Scientist: The target is the bacterial hydroxyphenylacetyl-CoA thioesterase PaaI: MFDADLASRGLGIELVEVADGAAVARMRVTDVMLNGHAIAHGGFVFLLADTAFALACNSWGPATVAAGGDITFVRPVRAGELLTARATERTRYGRSGIYDVTVTRDDGEVVAEFRGRSRTLARADRPTAGGDATTAEATGR

The starting minibinder is: GEIRVVEEMEKRPDSLTITVRIYTRDDEGNDDLQEFRITVPDMPEAVARDEAQSVAAAIVANFLANQ

Modelled complex:
Amino acid sequence: MFDADLASRGLGIELVEVADGAAVARMRVTDVMLNGHAIAHGGFVFLLADTAFALACNSWGPATVAAGGDITFVRPVRAGELLTARATERTRYGRSGIYDVTVTRDDGEVVAEFRGRSRTLARADRPTAGGDATTAEATGR
Amino acid sequence: GEIRVVEEMEKRPDSLTITVRIYTRDDEGNDDLQEFRITVPDMPEAVARDEAQSVAAAIVANFLANQ
Repeated sequence: MFDADLASRGLGIELVEVADGAAVARMRVTDVMLNGHAIAHGGFVFLLADTAFALACNSWGPATVAAGGDITFVRPVRAGELLTARATERTRYGRSGIYDVTVTRDDGEVVAEFRGRSRTLARADRPTAGGDATTAEATGR
Repeated sequence: GEIRVVEEMEKRPDSLTITVRIYTRDDEGNDDLQEFRITVPDMPEAVARDEAQSVAAAIVANFLANQ
């Protein structure tokens, strides 16, 4: 999953660690991520948080995707800062999971909080791959 | 499968919330919904709208990249 995510690789998102139900990822904020006010666009912060969430929920092995989530931005982020996203599992129930991700900046202050809801796929439940016969087989998510 | 994205924006005195709903239908006709809520507090409305739309775009792009 992480290796196949071109957006994460292009943004320089680094996997720091993954354990059962938890993950830490980091990303340095570059100038191309800034809006017109020299503040990082929230979409890049979201992608970092979502990457940590995806790593945490997929850490158990079975392919697991997002069912949704809530993200709240609480502090701005500027160029040159190293952001750390720490995802932790709150609970699992059936094929579902709830994960919290806190994103901090260099000074340790929280810049965003994300709660992700996950769903573990069975092979038959995976999203349609566009009808391509080569993608009809199970794929991890 | 079919994919439909709906975005709704709600303004409050000190925050802006966008809800992004992604509706999908698989080859067997089963429907699914993924829902993300984005809250961007303490900003002038134009800045908040730009930030929330950036996150919404990232959510949709990330979903499409993982199809």

Where do they meet?

Colleague: The binder's third strand pairs with the target strand running from A66 to F73, while its helix lies against target G42, G43, F46 and L47. All structures and binding changes here are computed predictions, not measurements.

Scientist: What does F36K do to the binder?

Colleague: It is predicted to diminish binding sharply. F36, on the pairing strand, rests against target F46, G68 and G69. With lysine there is no reliable docked arrangement, probably because this nonpolar patch poorly accommodates a charge.

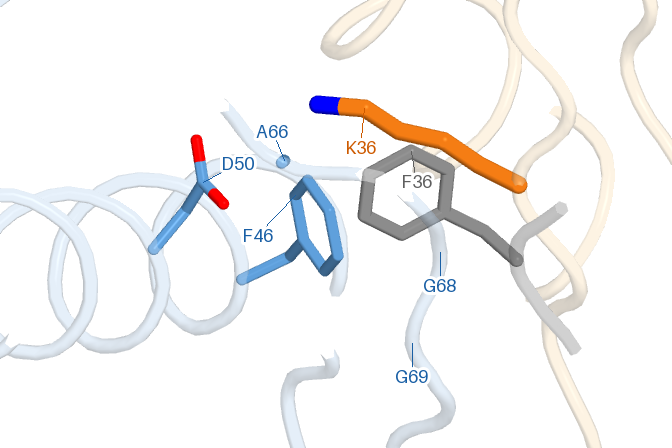
F36K near target F46, G68 and G69, with the old side chain gray, the new one orange and target residues blue. These views use one predicted model apiece and draw its polar contacts as dashes; some don't hold up in repeat predictions, and the text doesn't count them.

Scientist: And E51I, in the helix?

Colleague: That is expected to help greatly. Glutamate's hydrogen bond to the target G42 backbone gives way to packing against target F73, whose ring likely prefers a hydrophobic neighbor. Binder M43 also gains contact with target V74 and R75. This mutant becomes the best design so far.

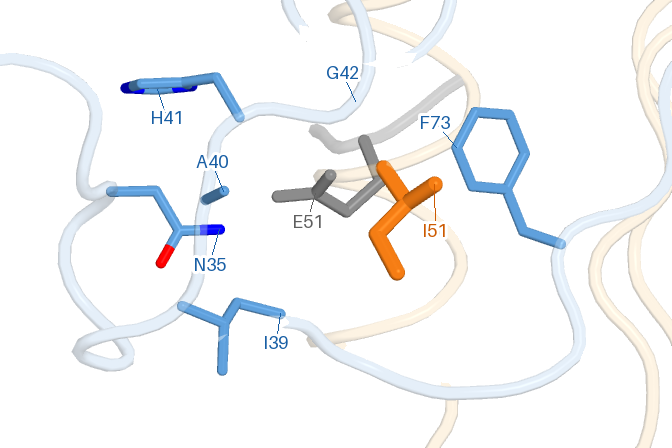
E51I with target I39, G42 and F73.

Scientist: What if we add N62Q, farther along the helix?

Colleague: Predicted binding hardly changes, so N62 stays. Both amides hydrogen-bond to target D50, and losing contact with target L47 seems to cost little.

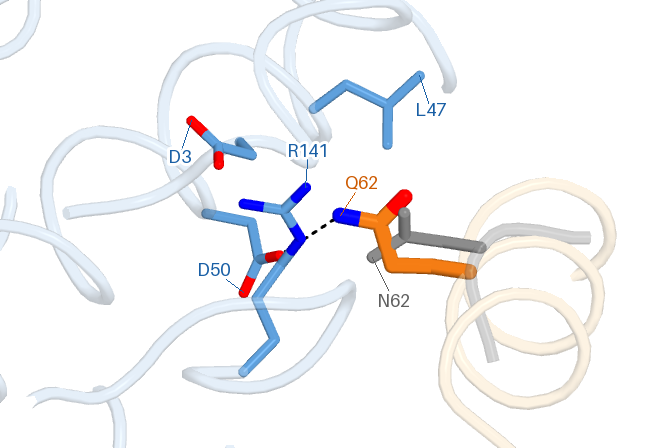
N62Q beside target L47 and D50.

Scientist: How about M43I, in the loop after the pairing strand?

Colleague: It is expected to hurt badly. Methionine lies against target V74 and R75, whereas isoleucine finds no lasting contact and the binder shifts. The shorter, branched side chain may lack the reach.

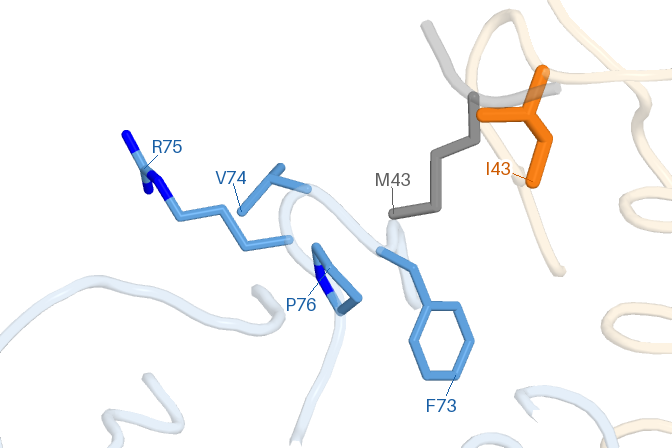
M43I near target F73, V74, R75 and P76.

Scientist: What about P41V, at the strand's end?

Colleague: This mutation is predicted to boost binding and joins E51I in the best design so far. Proline touches target T72 but has no backbone NH to donate. Valine has one and forms a backbone hydrogen bond with target F73, plausibly extending the pairing. Binder M43 also picks up target F73 and P76.

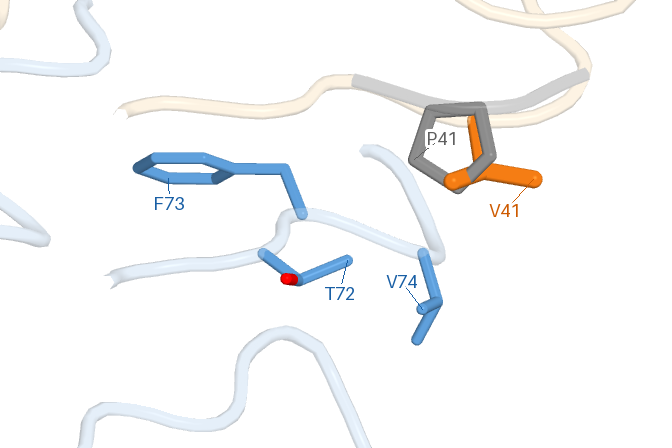
P41V alongside target T72, F73 and V74.

Scientist: How does S54R fare?

Colleague: It is expected to hurt. This helix serine sits against target G42 and hydrogen-bonds to the G43 backbone. Arginine trades those contacts for packing and a hydrogen bond with target H41, apparently a poorer fit.

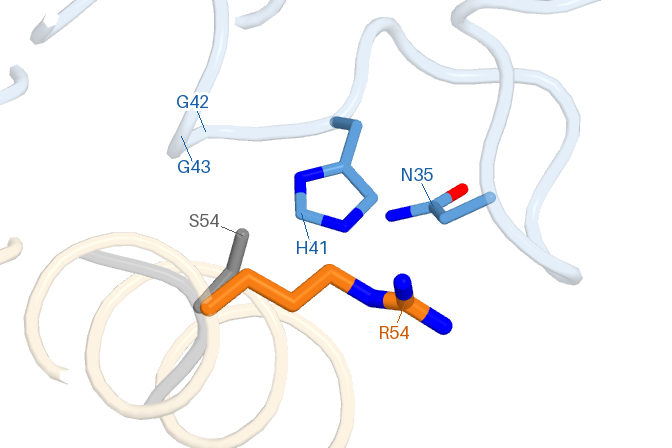
S54R with target H41, G42 and G43.

Scientist: And Q34G+A46S+D50Y?

Colleague: Together they are predicted to diminish binding greatly. On the strand, glycine loses most of the contact with target A67. In the helix, serine loses a faint touch on target H37, while tyrosine lies against target N35 and H41 without aspartate's hydrogen bond to N35. No single mutation can be blamed.

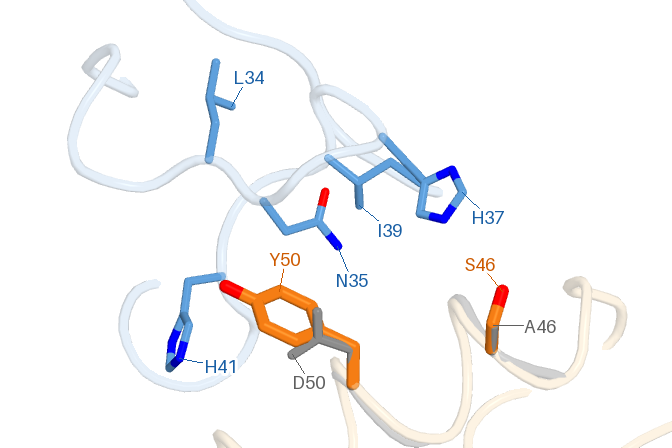
D50Y and A46S near target N35, H37 and H41, with the old binder laid onto the new pose.

Scientist: What does A46L do alone?

Colleague: It is expected to make little difference, and alanine stays. Either side chain only grazes target H37, suggesting a peripheral position.

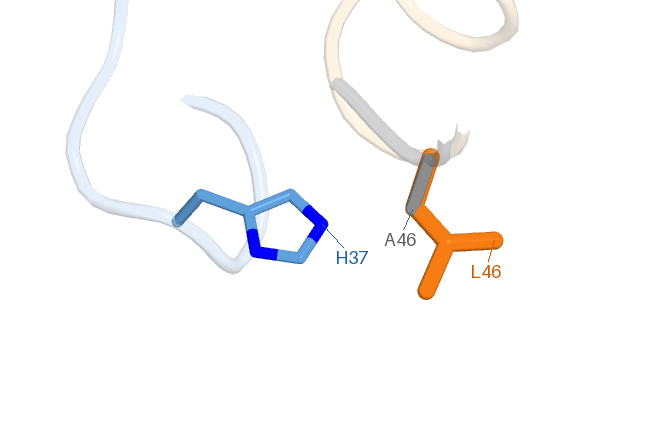
A46L beside target H37.

Scientist: What happens with E35K+I38L+M43R?

Colleague: That combination is predicted to diminish binding. On the strand, lysine preserves the backbone's hydrogen bonds to target G69 and R117. But where I38 nestles against target I71 and F73, leucine merely brushes I71, and arginine reduces methionine's broad contact to light touches on target R75 and P76. Lost hydrophobic packing is a plausible cause.

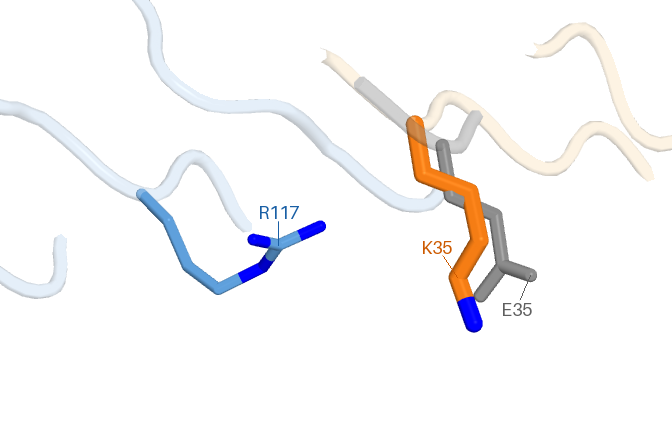
E35K with target R117.

Scientist: And R37D+M43A+I59A?

Colleague: It is expected to hurt. Position 37 keeps its strand pairing, but a salt bridge with target D70 becomes a meeting of like charges. Alanine at 43 loses hold of target F73 through P76, while alanine at helix position 59 still reaches target F46. Repulsion and lost packing could both contribute.

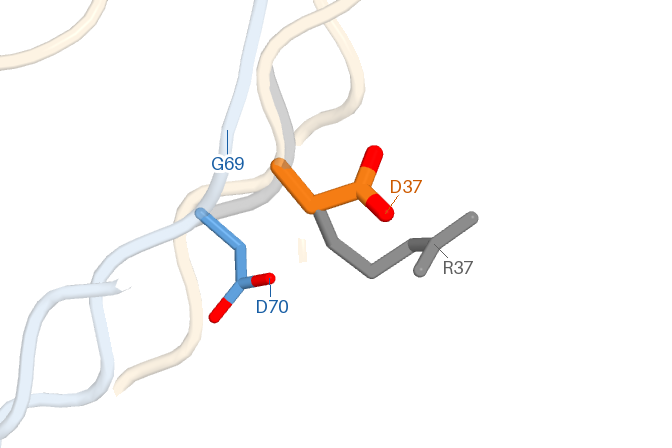
R37D next to target G69 and D70.

Scientist: What about V40K, on the pairing strand?

Colleague: It is predicted to diminish binding severely. Valine rests on target F73, and the lysine mutant cannot be placed with confidence. A charge presumably suits that aromatic surface poorly.

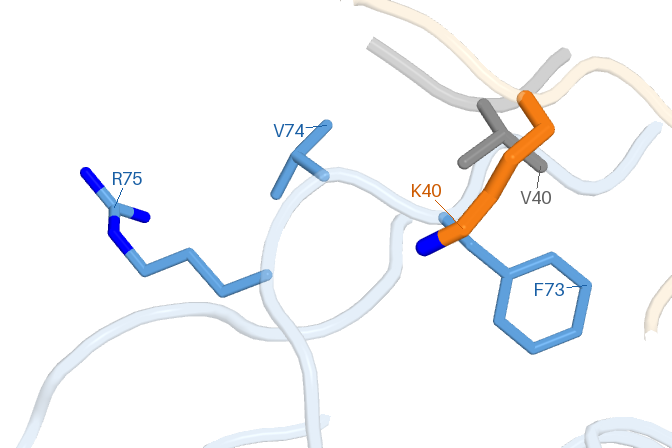
V40K near target F73, V74 and R75.

Scientist: What comes of I38V+M43I+D50H?

Colleague: This mutant is expected to hurt a great deal. Valine still meets target I71 and F73, but isoleucine at 43 gives up the whole stretch from target F73 to P76. Histidine moves onto target I39, abandoning aspartate's contacts with target N35 and H37. M43I is a likely contributor, given its earlier effect alone, though the others may share the cost.

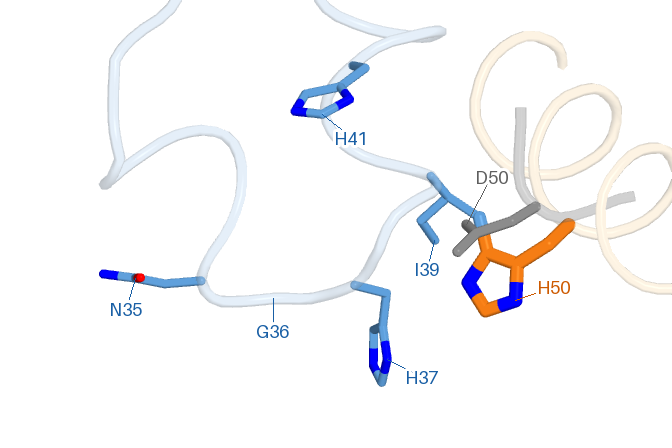
D50H among target N35, H37 and I39.

Scientist: How does F36Y+M43F+V55A compare?

Colleague: It is expected to help, and all three mutations enter the best design so far. By this stage binder F36 covers only target G68 and G69; tyrosine reaches target F46 as well. Phenylalanine at 43 lies along target V74, R75 and P76. In the helix, alanine keeps target G42 and F73 but releases F46. The larger side chain at 36 and smaller one at 55 may complement each other, though their effects aren't separated.

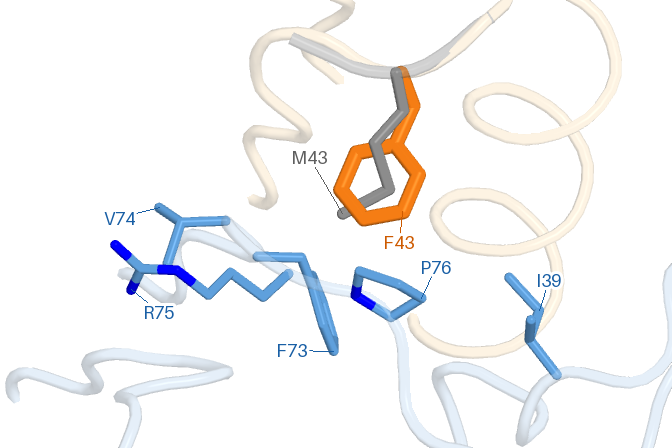
M43F with target F73, V74, R75 and P76.

Scientist: What does S54H do on that background?

Colleague: Predicted binding is about level, so serine stays. Histidine loses target G42 but adds F44 and, unlike arginine, keeps the hydrogen bond to the target G43 backbone. That may be why it is tolerated.

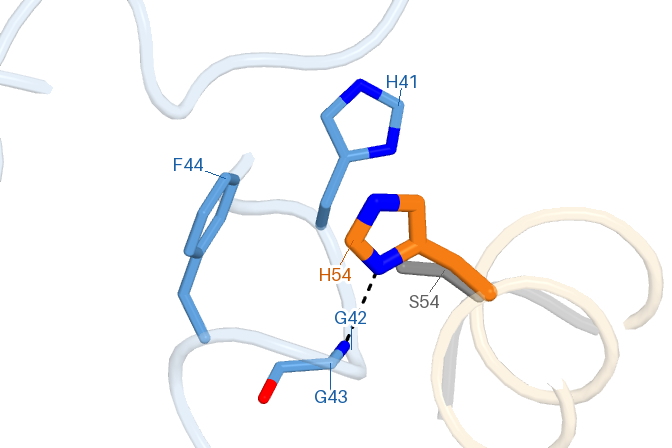
S54H beside target H41, G42, G43 and F44.

Scientist: And L33V+Q34Y+F43M?

Colleague: The set is expected to neither help nor hurt, and isn't kept. Strand position 33 loses only a glancing contact with target A67. Tyrosine still rests on A67, without glutamine's hydrogen bond to the target A66 backbone. Methionine again spans target F73 through P76, suggesting that it and phenylalanine serve this loop comparably.

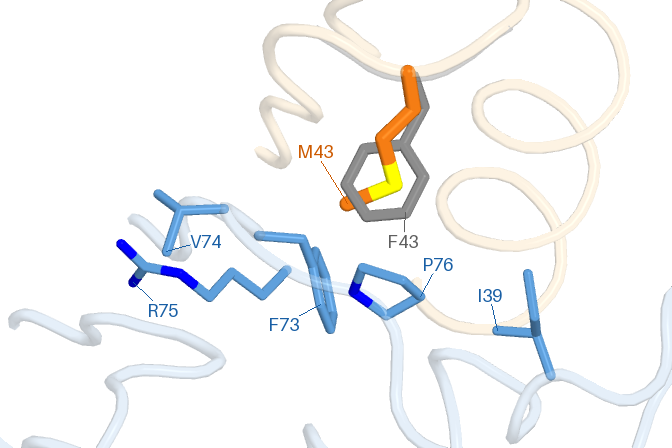
F43M with target F73, V74, R75 and P76.

Scientist: How about R37L?

Colleague: No real change is predicted, so arginine remains. Both residues pair through their backbones with target G69 and I71 and lean on target D70. The salt bridge is already absent from the best design so far, which may explain why removing the charge costs so little.

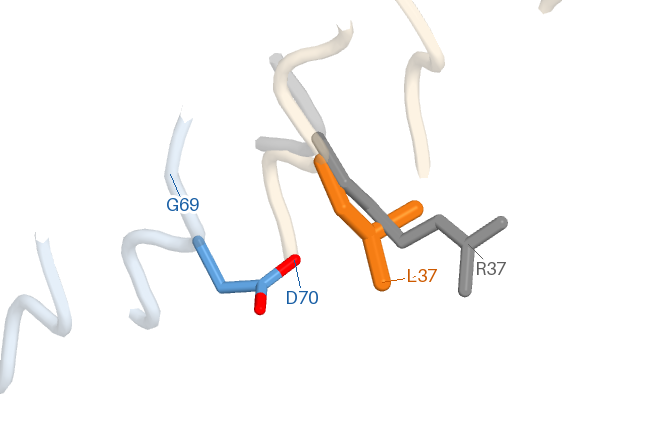
R37L next to target G69 and D70.

Scientist: What does Y36W do?

Colleague: It is expected to be roughly neutral, and tyrosine stays. Tryptophan keeps target F46, G68 and G69 and extends to F114, while binder R37 slips off target D70. The patch seems to have room for a bigger ring, perhaps because its glycines have no side chains.

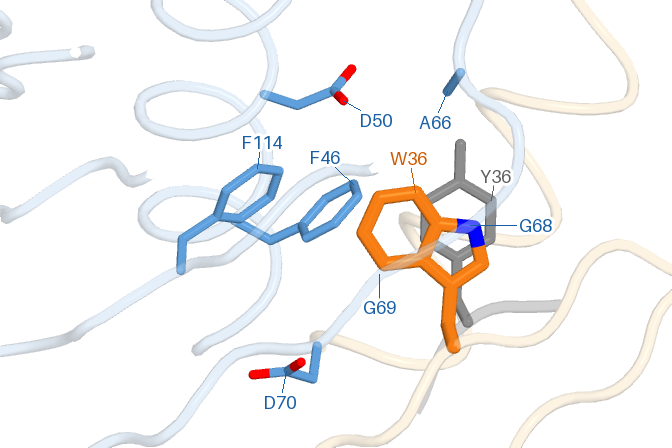
Y36W near target F46, G68, G69 and F114.

Scientist: And Q34Y+Y36W+D50E?

Colleague: Binding is predicted to stay much the same, so none is adopted. Tyrosine hydrogen-bonds to target R119 in place of glutamine's bond to target A66. Tryptophan adds packing with target A66 and F114, glutamate hydrogen-bonds to target H37, and binder R37 again loses target D70. The contacts don't explain why these additions bring no net gain.

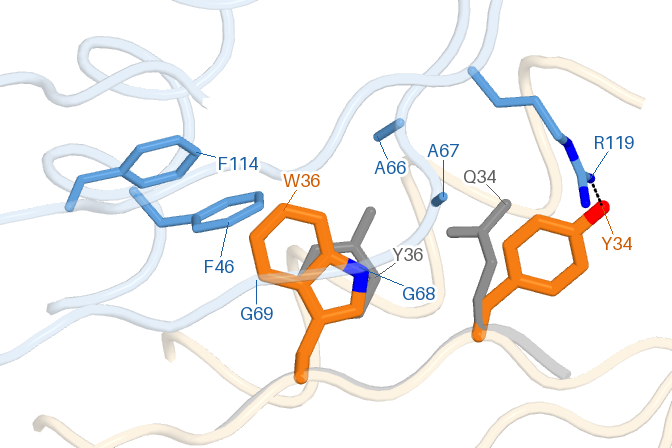
Y36W and Q34Y with target F46, A66, A67, F114 and R119.

Scientist: Which design comes out best overall?

Colleague: The one carrying F36Y+P41V+M43F+E51I+V55A, which is predicted to bind far better than the start, with a confidently modelled interface: GEIRVVEEMEKRPDSLTITVRIYTRDDEGNDDLQEYRITVVDFPEAVARDIAQSAAAAIVANFLANQ

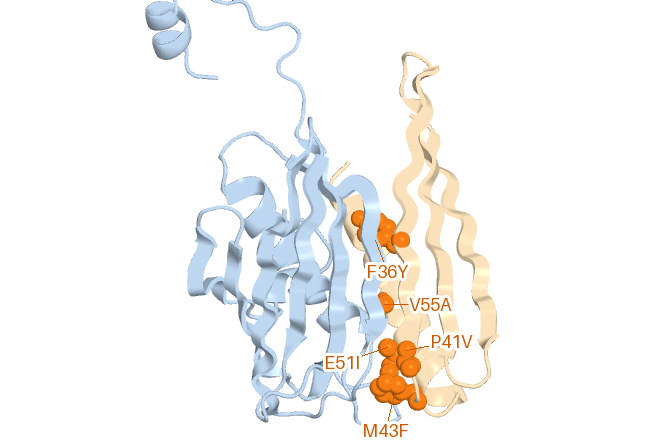
The whole final complex, with the target pale blue, the binder pale orange and side chains that differ from the start as orange spheres.

Scientist: So what does this target want from a binder?

Colleague: The predictions favor a strand that pairs with target G69, I71 and F73 through the backbone of binder positions 35, 37, 39 and 41, with valine preferred to proline at 41. Around target F73 they favor hydrophobic side chains: binder I38, V40 and I51. Position 36 suits an aromatic ring over target G68 and G69, and position 43 suits methionine or phenylalanine along target V74 to P76. In the helix, serine or histidine at 54 can hydrogen-bond to the target G43 backbone, and an amide at 62 to target D50.

The predictions argue against lysine at binder 36 or 40, isoleucine at 43, glutamate at 51 and arginine at 54. Aspartate at 37, alanine or arginine at 43 and a ring at 50 also look unfavorable, though that evidence comes only from combined mutations.